The target is the ascorbate-specific PTS system EIIA component from the Terrabacteria group, possibly a single domain of it.

Target sequence: MPELVPMKHIKAKVAAGDWQEAIRAAGVPLAESGAIDPAYIDDMIGSVEEYGPYIVLTSGFALAHAAPSDLVKRDSVSLITLKAPVDFGSTKGPVNVVMCLACTDRAFHLGGLGRIASVLMKDNMIGKLSRAESRGELYQLING

Starting minibinder: QFTKKDFFELLVMAFAILMGDKDYVKVALKFINGDLSPKDLLKEYKELDKKNPNSKFYDFFKYLFEKFDEDDDDDFDFDDFDDFLEDFFNQ

Structure prediction before any mutation:
């Protein structure tokens, strides 16, 4: 399983008017593929409402996730970019790259975070994702 | 630029969220907001783990911080991180 994010879980240049719409846009591909119940998207939004914008990990990037739930049917990851940066209310600034991570198992989840982090630590990776023109370019960057 | 420090903060917060325990999340928020040192984080999780005997937060992050020096800006080796996870969860 070398692929971090399948093509069907990737969208480029998605319109979102606020951070809630951005999280929904990231979660929709997972719901459409059957990996999550759509209600899990509400859980991810609710987590940010409760705890604040902790999901903004660094300038330009957010990783949406929530507490374990039967609403997650299989381990899955999505990646979207936004047409314009969106303010999540974080001191780290606005976001234009959003990933969503949904996992069925707590222990298995940590390996997925490591894989995501390994890609993000590559030189200027968030900048490269932000500038990608297509789903195919995003796929190559995140999985390459 | 995403850094090793950002990754450790992600792990603390993600692990706490996955736990689904409000007290663990509060400690994680203090840490990512800069209100707790790594040493104080470990102290808080040691106390919380006493109330949650199946939780391994203290052991996990103690082992993580000893294995991967936070202040070292050298390349973070994710093969070593995968080995770390296997070692920790297969003990």
């Amino acid at each position: 399983m070398p692929e971090l994010v399948p093509m069907k879980h990737i969208k480029a240049k998605v319109a979102a008017g606020d951070w809630q719409e951005a999280i929904r846009a990231a979660g929709v591909p997972l719901a459409e593929s059957g990996a999550i119940d759509p209600a899990y998207i509400d859980d991810m939004i609710g987590s940010v409402e409760e705890y604040g914008p902790y999901i903004v990990l660094t300038s330009g990037f957010a990783l949406a996730h929530a507490a374990p739930s039967d609403l997650v049917k299989r381990d899955s990851v999505s990646l979207i970019t936004l047409k314009a940066p969106v303010d999540f209310g974080s001191t780290k600034g606005p976001v234009n790259v959003v990933m969503c991570l949904a996992c069925t198992d707590r222990a298995f989840h940590l390996g997925g975070l490591g894989r995501i982090a390994s890609v993000l630590m590559k030189d200027n990776m968030i900048g490269k994702l932000s500038r990608a023109e297509s789903r195919g370019e995003l796929y190559q960057l995140i999985n390459g | 630029q995403f850094t090793k420090k950002d990754f450790f903060e992600l792990l603390v917060m993600a692990f706490a969220i996955l736990m689904g325990d409000k007290d663990y999340v509060k400690v994680a928020l203090k840490f990512i907001n800069g209100d707790l040192s790594p040493k104080d984080l470990l102290k808080e999780y040691k106390e919380l783990d006493k109330k949650n005997p199946n939780s391994k937060f203290y052991d996990f992050f103690k082992y993580l911080f000893e294995k991967f020096d936070e202040d070292d800006d050298d390349d973070f080796d994710f093969d070593d991180f995968d080995d770390f996870l296997e070692d920790f969860f297969n003990q």

All structures here, and all gains, losses and ties in binding, are computed rather than measured.

## Trial 1

The starting design is the first reference. In binder helix 1, Ala14 grazes the target's His65 and Leu113, while Leu18 rests against its Pro68 and His109. Do Ala14 to Asp and Leu18 to His help or harm binding?

Result: Together they are predicted to help, and this variant becomes the reference. Asp14 forms a salt bridge with target Arg106, hydrogen-bonds to His109 and touches Leu113; His18 also meets Arg106. Polar side chains probably suit this basic patch, though neither substitution is tested alone.

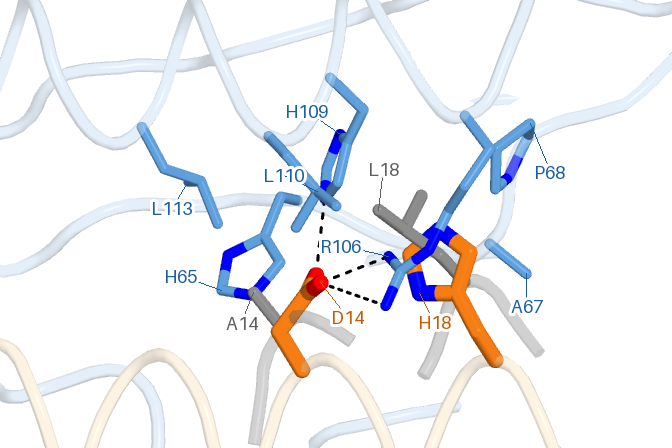
Ala14 to Asp and Leu18 to His near target Arg106 and His109, with old side chains gray, new ones orange and target residues blue. Here and below, any dashes link polar atoms that lie close in one sampled model; the text follows the consensus of the predictions, so the two can differ.

## Trial 2

The binder's loop residue Phe2 lies against target Leu57, Thr58, Ala117, Leu120 and Met121, and Asp14 pairs with target Arg106. Do Phe2 to Ile and Asp14 to Tyr make a better binder?

Result: No, predicted worse. Ile2 gains a backbone hydrogen bond to target Leu120 but loses Leu57. Tyr14 trades its polar bonds for packing against target His65, Leu110 and Leu113. Either loss could matter.

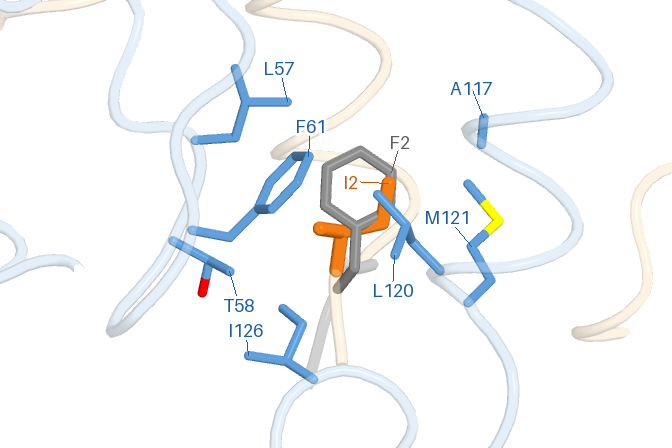
Phe2 to Ile beside target Leu57, Leu120 and Met121.

## Trial 3

Binder Leu11, in helix 1, only brushes target Leu110 and Leu113, while Asp14 bonds to target Arg106 and His109. How do Leu11 to Val and Asp14 to Tyr alter the interaction?

Result: Its predicted strength is about the same, so the reference stays. Val11 remains peripheral, and Tyr14 packs as before. The Arg106 salt bridge therefore seems replaceable, which points toward Ile2 as the problem in trial 2.

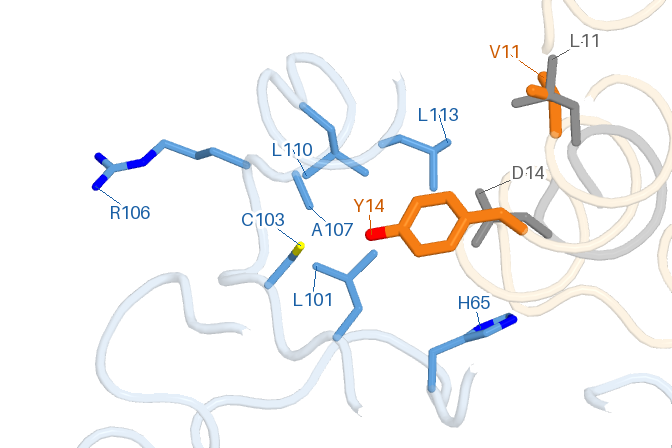
Leu11 to Val and Asp14 to Tyr near target His65, Leu110 and Leu113.

## Trial 4

Binder Leu10, in helix 1, contacts target Leu57, Leu63 and Leu113; Phe89, in helix 5, contacts target Leu110. What do Leu10 to Ala and Phe89 to Trp do to binding?

Result: They leave predicted binding roughly unchanged and are not kept. Ala10 reaches only target Leu57, and Trp89 retains Leu110. The contacts do not explain why the lost packing costs so little.

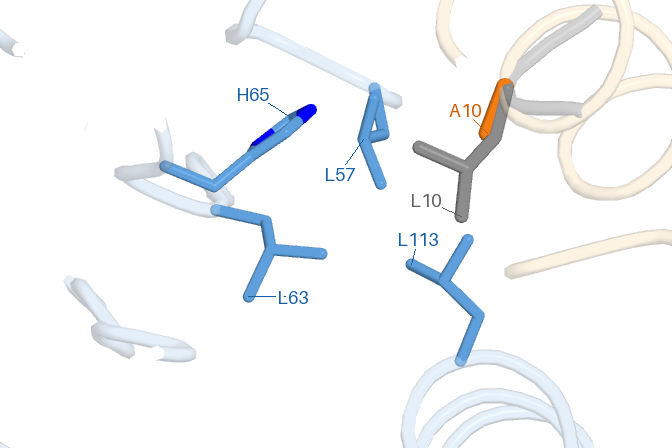
Leu10 to Ala facing target Leu57, Leu63 and Leu113.

## Trial 5

In binder helix 1, Asp14 engages target Arg106 and His109, and Ile17 lies against target Tyr51 and Tyr54. Do Asp14 to Ile and Ile17 to Val give a stronger binder than the reference?

Result: No, it is predicted to be weaker. Ile14 meets target His65 and Phe108, while Val17 keeps both tyrosines and adds His65 and Ala66. Binder Phe7 loses target Leu113 and Gly114, so the helix may sit less well.

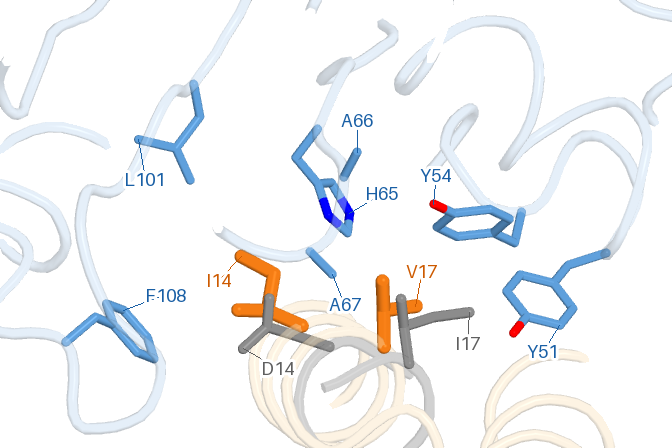
Asp14 to Ile and Ile17 to Val near target Tyr51, Tyr54, His65 and Phe108.

## Trial 6

Binder Met13, in helix 1, touches target Tyr51 and Tyr54; Leu29, in helix 2, skims that Tyr51. Are Met13 to Gly and Leu29 to Asn helpful or harmful?

Result: Harmful, by prediction. Neither new residue keeps a lasting hold on the target, and the salt bridge to its Arg106 disappears. Glycine leaves the tyrosines less covered and may also loosen the helix.

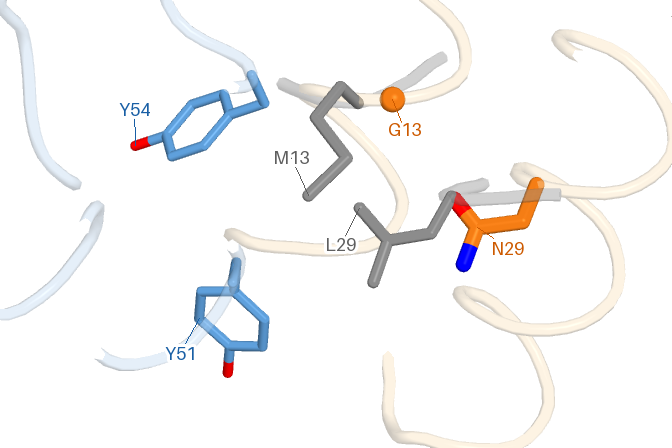
Met13 to Gly and Leu29 to Asn beside target Tyr51 and Tyr54.

## Trial 7

In binder helix 1, Phe7 covers target Leu113, Gly114 and Ala117, and Leu11 grazes target Leu110 and Leu113. Is the variant with Phe7 to Trp and Leu11 to Met the better binder?

Result: No, it is predicted to be worse. Met11 settles against both leucines, but Trp7 gives up target Leu113 and Gly114, contacting Ala117 and Met121. The larger ring may fit poorly against the target helix.

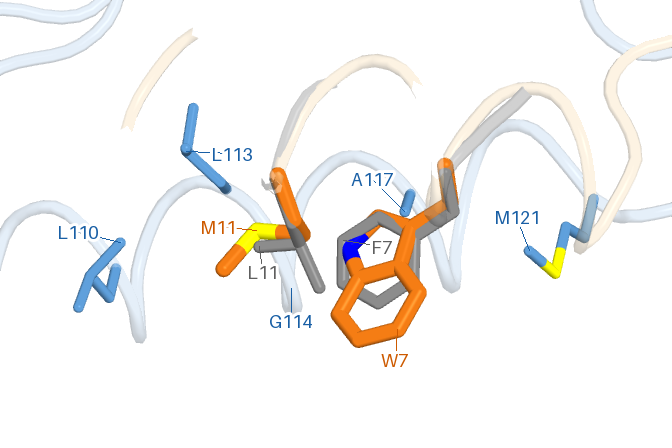
Phe7 to Trp and Leu11 to Met along target Leu110, Leu113, Gly114 and Ala117.

## Trial 8

Binder Asp6, in helix 1, has glancing contact with target Leu57, Thr58 and Lys92; Leu10 sits against target Leu57, Leu63 and Leu113. How do Asp6 to Glu and Leu10 to Ile affect the interaction?

Result: The modelled interaction is diminished. Glu6 hydrogen-bonds to target Thr58, while Ile10 keeps only Leu57. Since alanine was tolerated there, isoleucine's branching near the backbone is a likelier problem than lost contact alone.

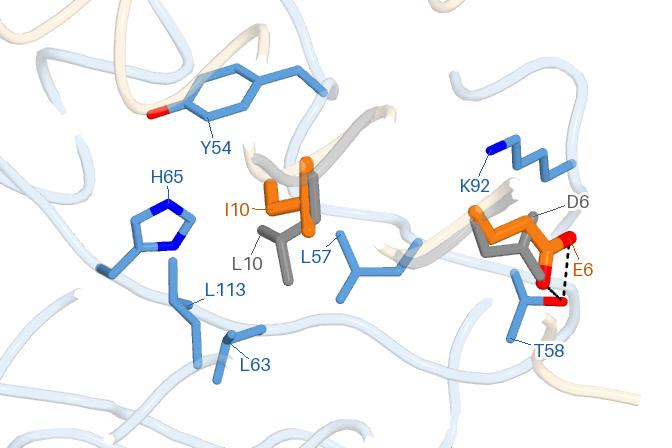
Asp6 to Glu and Leu10 to Ile near target Leu57, Thr58 and Leu63.

## Trial 9

Binder Phe2 and Phe7 cover adjoining, largely nonpolar surfaces, centered on target Leu120 and Gly114 respectively. What happens to binding with Phe2 to Lys and Phe7 to Tyr?

Result: Predicted binding is severely impaired. The binder cannot be placed reliably, so its new contacts are unknown. Burying a charge and a hydroxyl here would plausibly be costly.

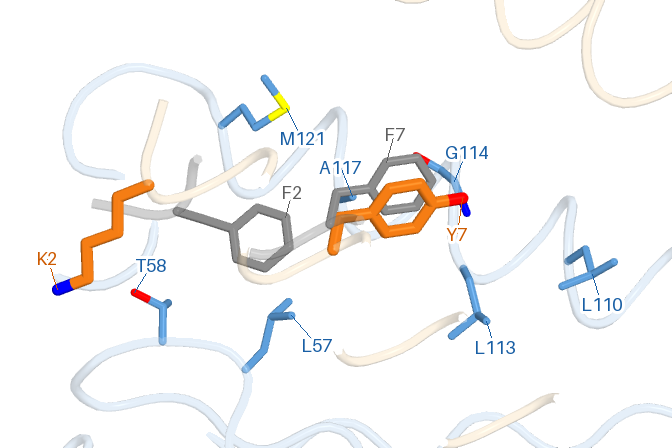
Phe2 to Lys and Phe7 to Tyr with target Leu57, Leu113, Ala117 and Met121.

## Trial 10

In binder helix 2, Val25 touches target Tyr51 and Ile32 touches target Tyr54. Do Val25 to Tyr and Ile32 to Leu strengthen binding?

Result: No, the prediction is about equivalent, and the reference stands. Tyr25 stays against target Tyr51 and hydrogen-bonds to its backbone, while Leu32 loses its contact. The gain and loss may cancel.

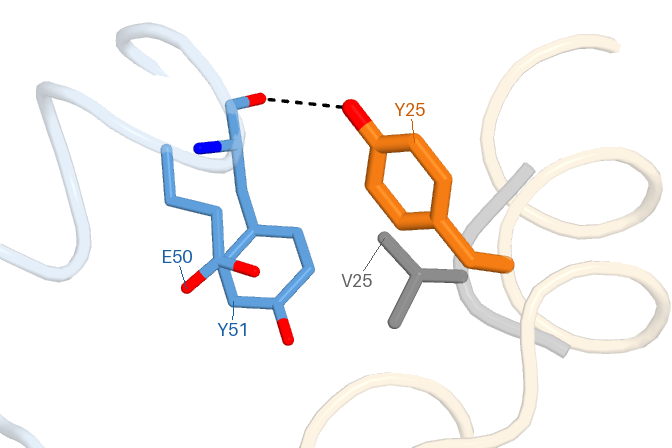
Val25 to Tyr beside target Glu50 and Tyr51.

## Trial 11

Binder Ile17 contacts target Tyr51 and Tyr54, and Phe81, in helix 5, lies over target Gly114. Do Ile17 to Val and Phe81 to Met help or harm?

Result: They are predicted to harm. Val17 holds only Tyr54, Met81 makes no consistent contact, and the salt bridge to target Arg106 is lost. Both Val17 variants fare worse, suggesting that isoleucine's extra carbon is useful.

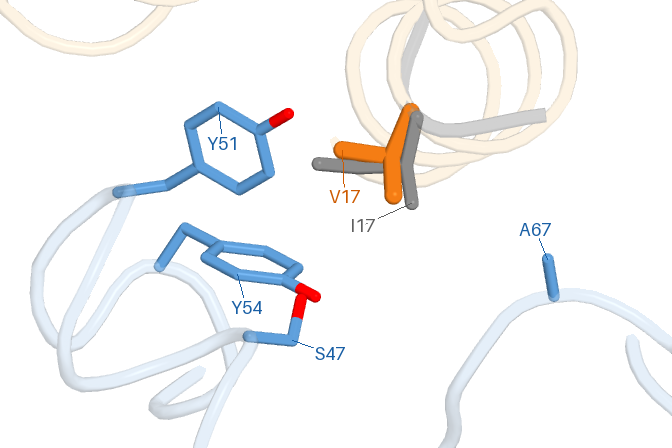
Ile17 to Val near target Tyr51 and Tyr54.

## Trial 12

In binder helix 1, Glu9 forms a salt bridge with target Lys92, and Leu10 contacts target Leu57, Leu63 and Leu113. Do Glu9 to Lys and Leu10 to Ile yield a better binder?

Result: No, predicted worse. Lys9 loses the bridge and may be repelled by target Lys92. Ile10 again misses target Leu63, so the charge reversal cannot take all the blame.

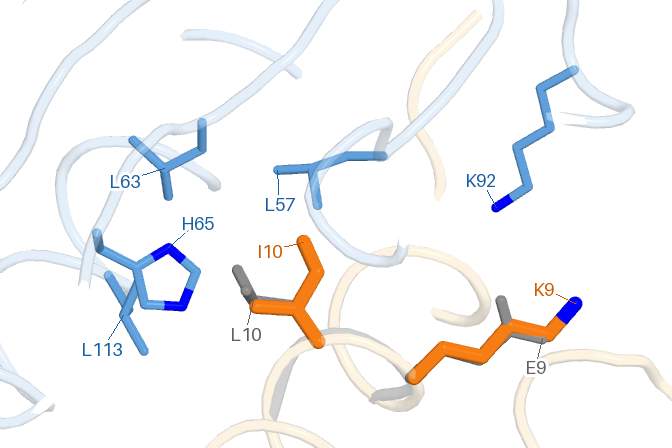
Glu9 to Lys and Leu10 to Ile near target Lys92, Leu57 and Leu63.

## Trial 13

Binder Phe2 spans target Leu57, Thr58, Ala117, Leu120 and Met121, while Lys4, in helix 1, brushes that methionine. How do Phe2 to Thr and Lys4 to Trp change the interaction?

Result: It is predicted to diminish. Trp4 leans on target Met121, but Thr2 loses Thr58 and Ala117. A small, polar side chain probably fills this site less well than a phenyl ring.

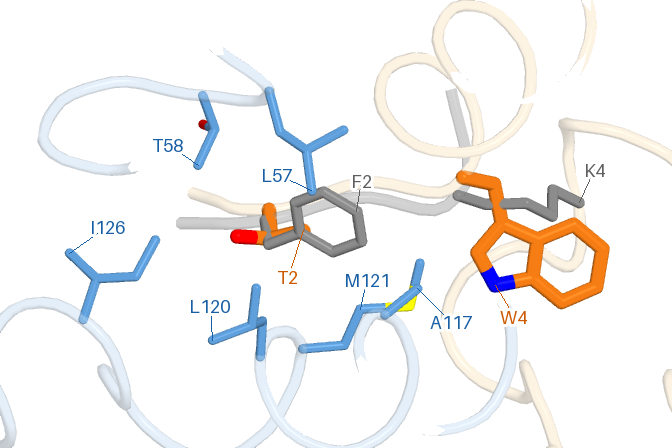
Phe2 to Thr and Lys4 to Trp near target Ala117, Leu120 and Met121.

## Trial 14

In binder helix 5, Phe78 contacts target Gly114, Ala117, Ser118 and Met121, and Phe89 contacts target Leu110. What do Phe78 to Met and Phe89 to Leu do to binding?

Result: Computed binding changes little, and the reference stays. Met78 shifts to target Gly111, Gly114 and Arg115, while Leu89 loses touch with the target. Neither ring appears essential.

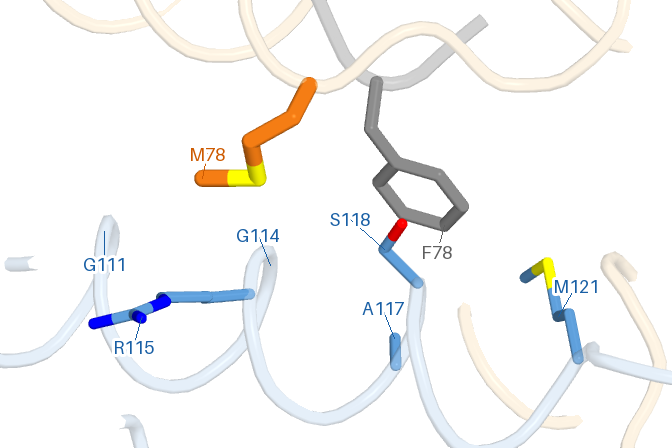
Phe78 to Met along target Gly111, Gly114 and Arg115.

## Trial 15

The binder's loop residue Phe76 grazes target Met121, and nearby Phe78 extends from target Gly114 to Met121. Do Phe76 to Leu and Phe78 to Ala give a stronger binder than the reference?

Result: Yes, it is predicted to be stronger and becomes the reference. Leu76 nestles against target Met121, its backbone hydrogen-bonding to Ser118, and Ala78 touches Arg115. Shedding bulk may let the loop approach more closely, though the credit belongs to the pair.

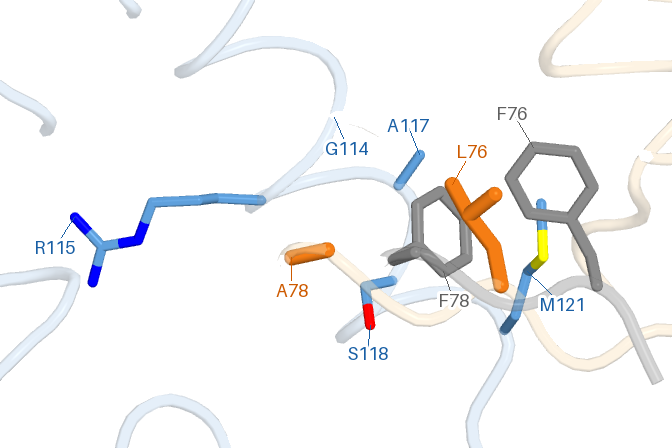
Phe76 to Leu and Phe78 to Ala beside target Arg115, Ser118 and Met121.

## Trial 16

Binder Leu10 contacts target Leu57, Leu63 and Leu113, and Leu85, in helix 5, rests on target Leu110. Do Leu10 to Tyr and Leu85 to Glu help or harm binding?

Result: They harm predicted binding greatly. Tyr10 adds target Tyr54 and Ile55, and Glu85 hydrogen-bonds to the Leu110 backbone, but binder Asp14 and His18 lose target Arg106. Crowding at position 10 or charge beside a nonpolar surface could outweigh the added contacts.

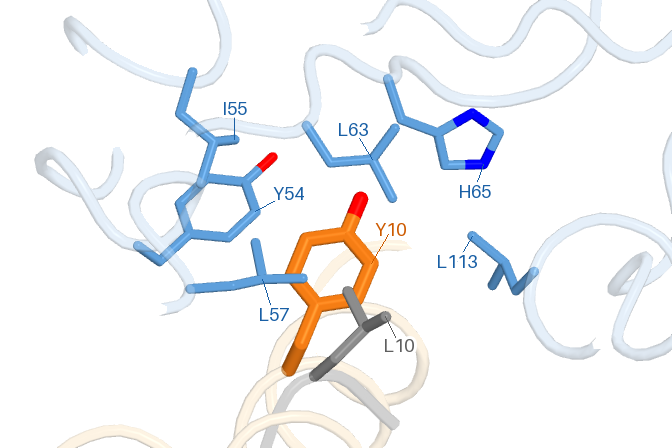
Leu10 to Tyr among target Tyr54, Ile55, Leu57, Leu63 and Leu113.

## Trial 17

Binder Phe7 now covers target Leu113, Gly114, Ala117 and Met121, while Leu29 lightly touches target Tyr51. Is the variant with Phe7 to Tyr and Leu29 to Gln the better binder?

Result: No, predicted far worse. Gln29 hydrogen-bonds to the backbone of target Tyr51, but Tyr7 loses Leu113 and binder Leu76 loses its bond to target Ser118. Both Tyr7 variants fare very poorly, suggesting that this site does not accommodate a hydroxyl.

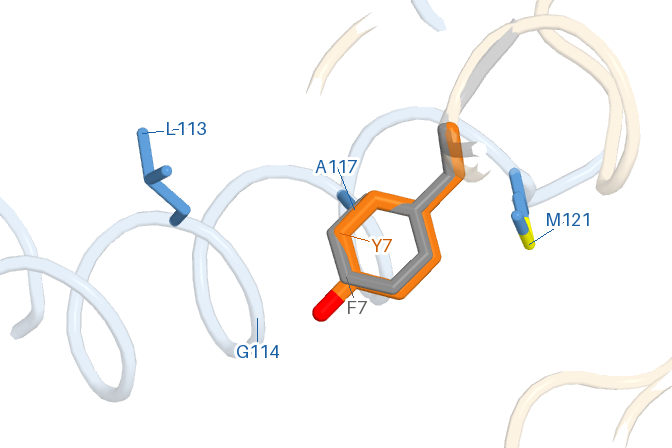
Phe7 to Tyr against target Leu113, Gly114, Ala117 and Met121.

## What the predictions favor

The best design, from trial 15, carries Ala14 to Asp, Leu18 to His, Phe76 to Leu and Phe78 to Ala. It is predicted to bind far better than the start, with a confidently modelled interface.

Final sequence: QFTKKDFFELLVMDFAIHMGDKDYVKVALKFINGDLSPKDLLKEYKELDKKNPNSKFYDFFKYLFEKFDEDDDDDLDADDFDDFLEDFFNQ

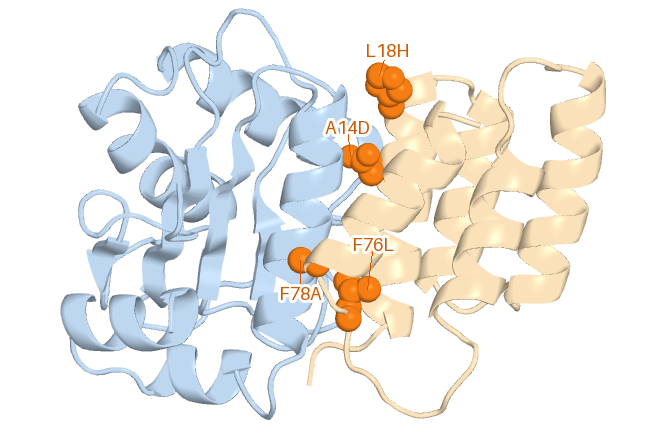
The final complex, with the target pale blue, the binder pale orange and the substituted side chains as orange spheres.

Because substitutions came in pairs, preferences at single positions are inferences. The predictions favor phenylalanine at binder positions 2 and 7, covering the target's nonpolar surface around Leu57, Leu113, Ala117 and Met121. They favor leucine at binder position 10, though alanine is tolerated, and Met13 and Ile17 against the target's Tyr51 and Tyr54.

Around this core, they favor binder Glu9 opposite target Lys92, and Asp14 with His18 at target Arg106, although Tyr14 can serve. Near target Ser118 and Met121, binder Leu76 and Ala78 are preferred to the bulkier phenylalanines. Binder Phe81 and Leu85 are worth retaining, while position 89 is permissive.

The predictions argue against replacing either core phenylalanine, especially Phe7 with tyrosine. They also discourage isoleucine or tyrosine at binder position 10, glycine at 13, valine at 17, positive charge at 9, and charged groups on the target's nonpolar surface.